Researcher: The target is the DUF4926 domain-containing protein from a Phycisphaerales bacterium: MLKEHDVVTAIVNVPAEGLLAGDVGAVVHCYPEGDVYEVDFLDEQGRHKCVATLTGQQVMRLNLVSLSA

The starting nanobody, numbered sequentially along its chain, is: DVQLVESGGGLVQPGGSLRLSCAYSGSSSVVVIVDWYRQAPGKERELVAGIRFRSPGIADSTNYADSVKGRFTISRDSAKNTVYLQMNSLKPEDTAVYYCNALALRRFDEYHYWGQGTQVTVSS

Modeller: All structures and binding effects here are model predictions, so experiments might show something different.

Researcher: If the nanobody's isoleucine 33 goes to threonine, arginine 106 to histidine and aspartate 109 to glutamine, is it a stronger or weaker binder?

Modeller: Much stronger, as predicted, and this becomes the parent. The contacts don't explain why. Position 33 in CDR1 has no steady contact either way, and CDR3 positions 106 and 109 only graze the target. Removing aspartate may suit this acidic surface, but no substitution can be credited individually.

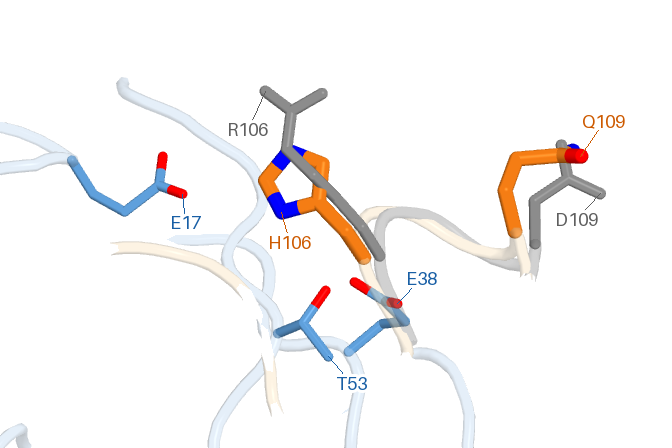
Arginine 106 to histidine and aspartate 109 to glutamine by target Glu17, Glu38 and Thr53, with old side chains gray, new ones orange and target residues blue. Throughout, dashed lines are the polar contacts of just the one model drawn; the text goes by what most predictions agree on, which may be fewer bonds.

Researcher: Will the target be bound less tightly after arginine 54 to tyrosine and histidine 106 to tyrosine?

Modeller: Yes, less tightly in the prediction. Position 54 in CDR2 loses its faint contact with target Glu33, and Tyr106 still only skims the surface. Giving up a positive charge near glutamate may outweigh the contacts gained elsewhere.

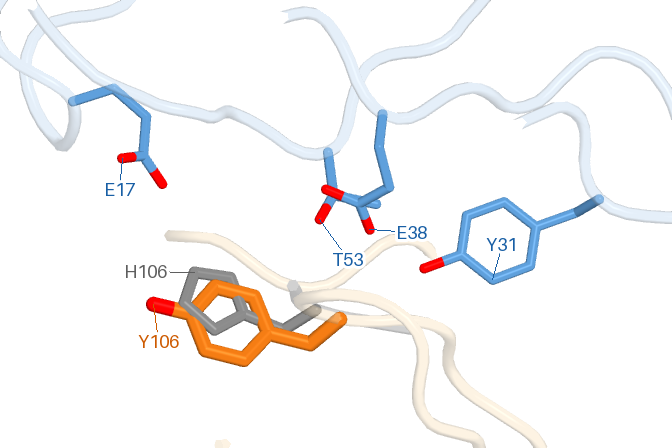
Histidine 106 to tyrosine, with target Glu17, Tyr31, Glu38 and Thr53.

Researcher: Should I worry about serine 27 to glycine, serine 28 to methionine and phenylalanine 53 to leucine?

Modeller: Yes, binding is predicted to worsen. Met28 in CDR1 rests against target Ala16 and Glu17, which serine only brushed, but positions 27 and 53 lose their light contacts with target Ala16 and Glu33, respectively. The cost could lie with any of them.

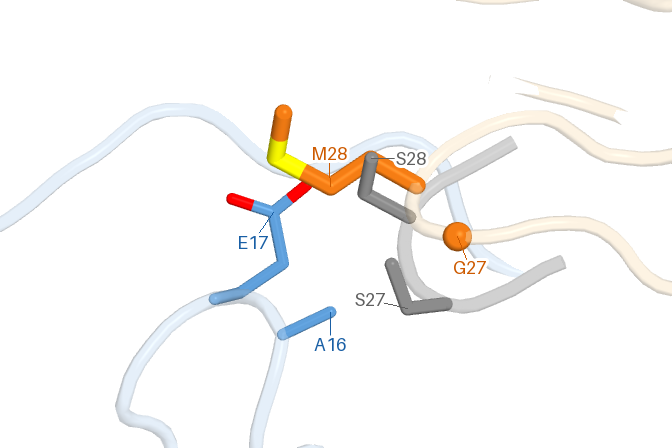
Serine 28 to methionine and serine 27 to glycine, with target Ala16 and Glu17.

Researcher: Stronger or weaker with serine 28 to tyrosine, phenylalanine 53 to tryptophan and leucine 105 to phenylalanine?

Modeller: Weaker, the model suggests. Tyr28 settles against target Ala16 and Glu17, Trp53 grazes target Gly34, and Phe105 reaches target Glu33. However, the binder's Val30 loses target Thr55, and its Arg107 loses a hydrogen bond to target Val51's backbone. The added bulk may displace existing contacts.

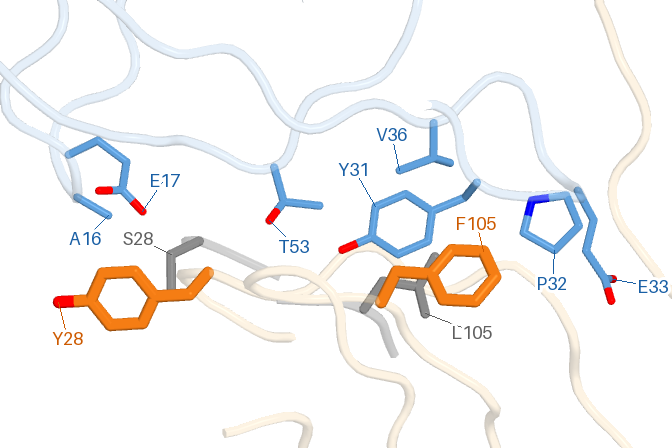
Leucine 105 to phenylalanine and serine 28 to tyrosine, with target Ala16, Glu17, Tyr31, Glu33 and Val36.

Researcher: Does arginine 107 to lysine loosen the hold?

Modeller: No, it is predicted to tighten it, and this design becomes the parent. Lys107 in CDR3 keeps the backbone-mediated hydrogen bonds with target Glu38, Val51 and Thr53. It also forms a salt bridge with target Glu17, which arginine makes in the starting design but not in the outgoing parent. The shorter side chain may place its charge more comfortably.

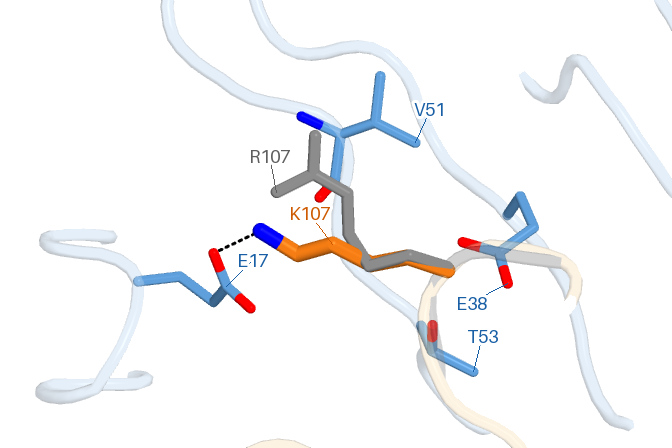
Arginine 107 to lysine, with target Glu17, Glu38, Val51 and Thr53.

Researcher: Could proline 56 to leucine with phenylalanine 108 to threonine wreck binding?

Modeller: Yes, predicted binding is far worse, with no reliable pose. In the parent, Pro56 in CDR2 lies against target Asp35 and Gln57. Phe108 in CDR3 covers target His29, Glu38 and Val51, while its backbone hydrogen-bonds to target Tyr31 and Glu38. Threonine is probably too small to replace that ring, though losing proline may contribute.

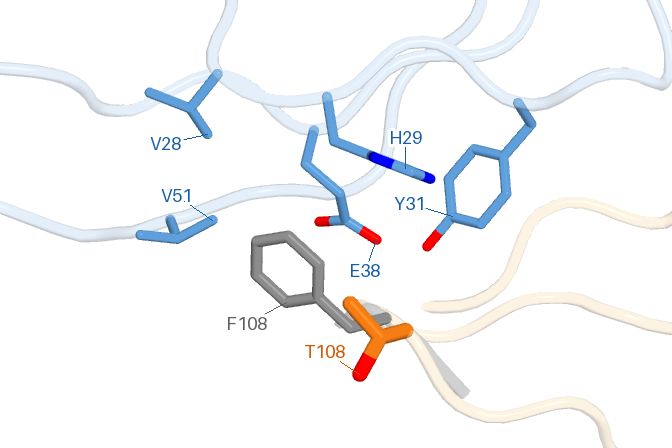
Phenylalanine 108 to threonine, laid onto the parent's pose, with target His29, Tyr31, Glu38 and Val51.

Researcher: How would you call arginine 52 to glutamate, serine 55 to glycine and phenylalanine 108 to arginine?

Modeller: A far weaker binder, by prediction. In CDR2, position 52 loses its salt bridge with target Glu33, now carrying the same charge, and position 55 loses its hydrogen bond to target Asp35's backbone. Arg108 bonds to target Val28's backbone but gives up the hydrophobic contact with target Val51.

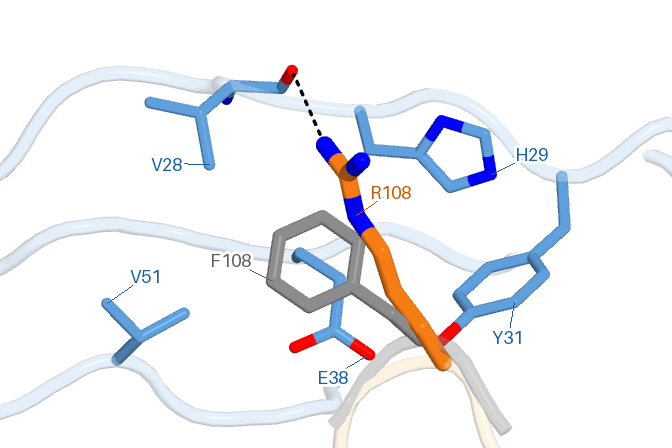
Phenylalanine 108 to arginine, with target Val28, His29, Tyr31, Glu38 and Val51.

Researcher: Is the target held less tightly after proline 56 to arginine alone?

Modeller: Yes, the modelled binding is weaker. Arginine loses proline's packing against target Asp35 and only brushes target Gln57. A compact, rigid ring seems to suit this spot better than a long charged chain.

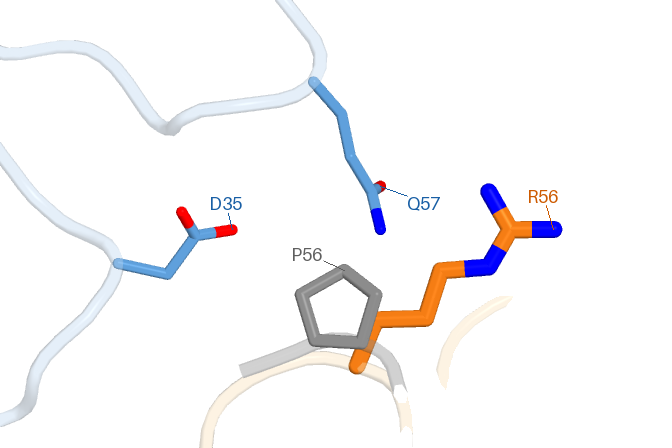
Proline 56 to arginine, with target Asp35 and Gln57.

Researcher: I'm worried about leucine 105 to tyrosine. Should I be?

Modeller: No, predicted binding is about unchanged, so the parent stays. Tyrosine keeps leucine's contacts with target Tyr31 and Val36, and adds packing and a hydrogen bond to the backbone at target Glu33. But the binder's Val30 slips off target Leu54 and Thr55, perhaps cancelling the gain.

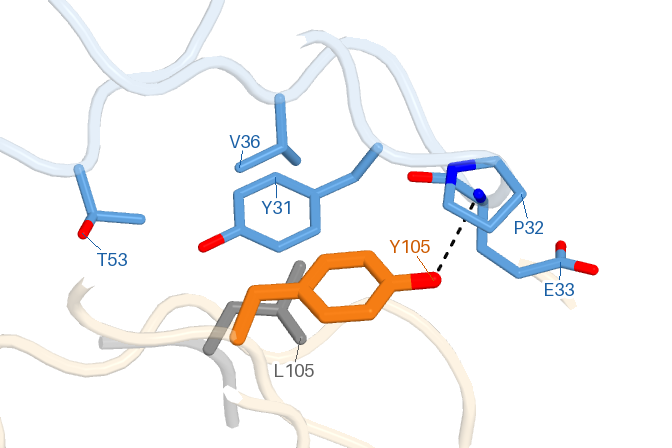
Leucine 105 to tyrosine, with target Tyr31, Pro32, Glu33 and Val36.

Researcher: Would leucine 105 to serine, lysine 107 to isoleucine and phenylalanine 108 to isoleucine strengthen or weaken it?

Modeller: Weaken it greatly in the prediction, which finds no trustworthy arrangement. CDR3 gives up a hydrophobic side chain, the charge facing target Glu17 and its aromatic ring at once, so their costs can't be separated.

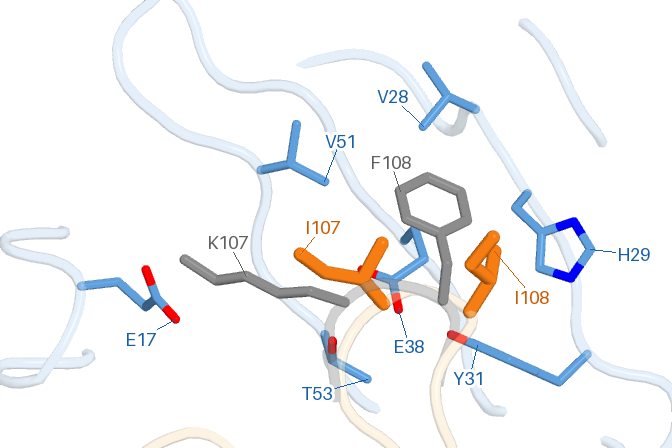
Phenylalanine 108 to isoleucine and lysine 107 to isoleucine, laid onto the parent's pose, with target Glu17, His29, Glu38 and Val51.

Researcher: Is binding looser after serine 55 to isoleucine, leucine 105 to methionine and phenylalanine 108 to glycine?

Modeller: Yes, it is expected to be much looser, again without a dependable pose. Glycine leaves nothing to cover target His29 and Val51, a plausible cause, although Ser55's hydroxyl and Leu105's branched shape go too.

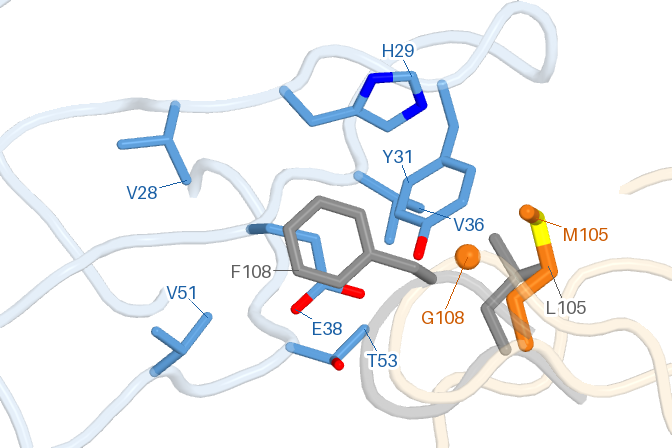
Phenylalanine 108 to glycine and leucine 105 to methionine, laid onto the parent's pose, with target His29, Tyr31, Val36 and Val51.

Researcher: Any concern over arginine 52 to histidine, phenylalanine 108 to leucine and glutamine 109 to tyrosine?

Modeller: Yes, predicted binding drops sharply. His52 loses the salt bridge with target Glu33, and Tyr109 makes no steady contact. Leu108 keeps the backbone hydrogen bonds but misses target Val51, suggesting that hydrophobicity without the ring's reach isn't enough.

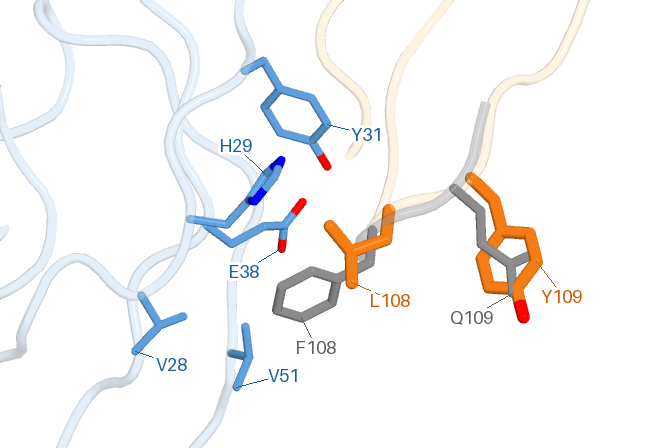
Phenylalanine 108 to leucine and glutamine 109 to tyrosine, with target His29, Tyr31, Glu38 and Val51.

Researcher: Stronger or weaker with just serine 28 to phenylalanine?

Modeller: Predicted weaker. The ring leans on target Ala16, but serine's light contacts with target Glu17 and Thr53 vanish, and the binder's Val30 loses target Leu54. As with methionine and tyrosine here, bulk may disturb how CDR1 sits.

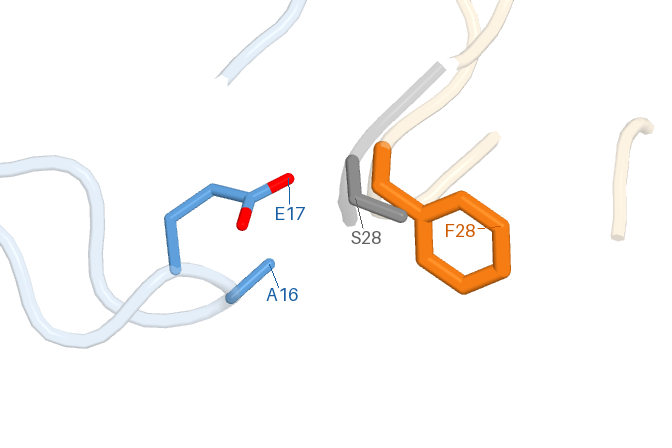
Serine 28 to phenylalanine, with target Ala16 and Glu17.

Researcher: Will valine 30 to serine leave the target less tightly bound?

Modeller: Yes, far less in the model, which cannot place the binder with confidence. Val30 in CDR1 nestles against target Val36, Thr53, Leu54 and Thr55, all on strands. Small, polar serine presumably leaves that patch uncovered.

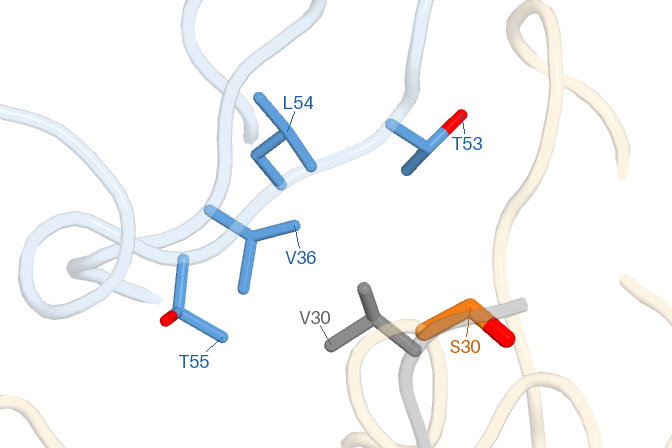
Valine 30 to serine, laid onto the parent's pose, with target Val36, Thr53, Leu54 and Thr55.

Researcher: Might proline 56 to isoleucine, histidine 106 to arginine and lysine 107 to arginine do harm?

Modeller: Yes, a great deal to predicted binding. Ile56 keeps target Gln57 but loses target Asp35, and Arg106 only skims the surface. Arg107 makes the same bonds as lysine, so the salt bridge alone can't account for lysine's advantage. The contacts don't explain so large a drop.

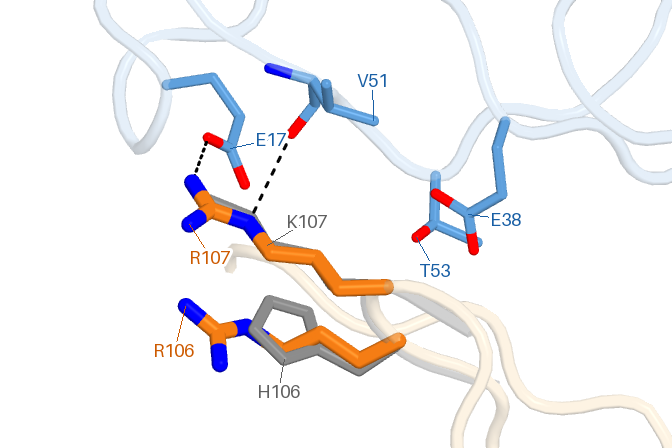
Lysine 107 to arginine and histidine 106 to arginine, with target Glu17, Glu38, Val51 and Thr53.

Researcher: Do arginine 52 to lysine and serine 55 to arginine make a stronger or weaker binder?

Modeller: Neither; the prediction is comparable, and the parent stays. Lys52 loses the salt bridge with target Glu33, while Arg55 trades serine's hydrogen bond for packing against target Asp35. Those bonds seem dispensable here, perhaps because positive charge remains near the acidic loop.

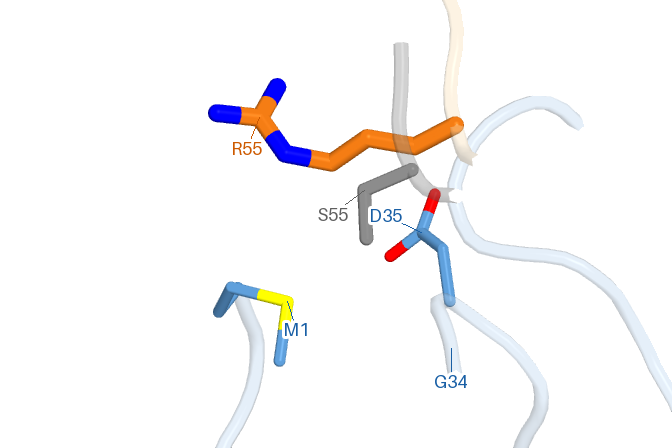
Serine 55 to arginine, with target Met1, Gly34 and Asp35.

Researcher: Is the target bound less tightly after valine 30 to isoleucine and leucine 105 to tyrosine?

Modeller: No, more tightly by prediction, and both are kept. Tyr105 lies against target Tyr31, Pro32, Glu33 and Val36, bonding to Glu33's backbone. Ile30 retains all of valine's contacts, including target Leu54 and Thr55, which slipped with tyrosine alone. Since that design was neutral, isoleucine's extra carbon probably makes the difference, by itself or by accommodating the tyrosine.

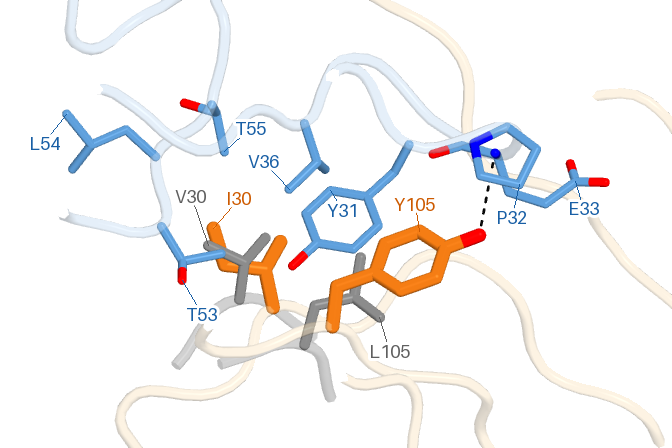
Valine 30 to isoleucine and leucine 105 to tyrosine, with target Tyr31, Pro32, Glu33, Val36, Leu54 and Thr55.

Researcher: Which design is best overall?

Modeller: That last one, carrying Ile30, Thr33, Tyr105, His106, Lys107 and Gln109. It has a confidently modelled interface and is predicted to bind far better than the start: DVQLVESGGGLVQPGGSLRLSCAYSGSSSIVVTVDWYRQAPGKERELVAGIRFRSPGIADSTNYADSVKGRFTISRDSAKNTVYLQMNSLKPEDTAVYYCNALAYHKFQEYHYWGQGTQVTVSS

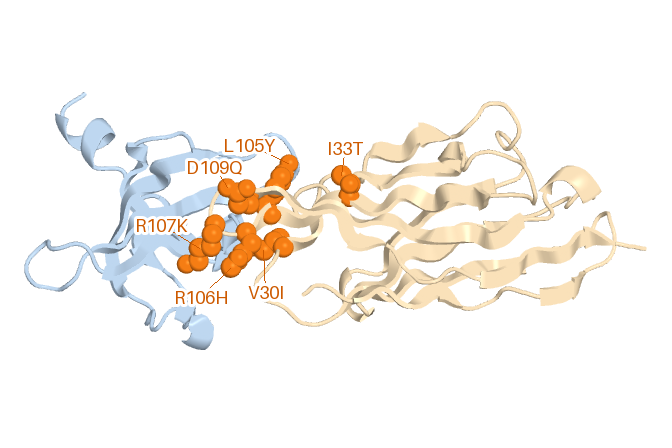
The final complex, with the target pale blue, the binder pale orange and side chains that differ from the start as orange spheres.

Researcher: What does this target want from a binder?

Modeller: The predictions favor a branched hydrophobic residue at binder position 30, covering target Val36 and Thr53 through Thr55, and compact proline at 56 against target Gln57. In CDR3, they favor tyrosine at 105 along the target's Tyr31 to Glu33 loop when paired with Ile30, lysine at 107 facing target Glu17, and phenylalanine at 108 over target His29 and Val51, with 107 and 108 also supplying backbone hydrogen bonds.

They argue against bulk at binder position 28, a small polar residue at 30, and replacing Pro56. Every design lacking Phe108 also fares far worse, though each carries other substitutions.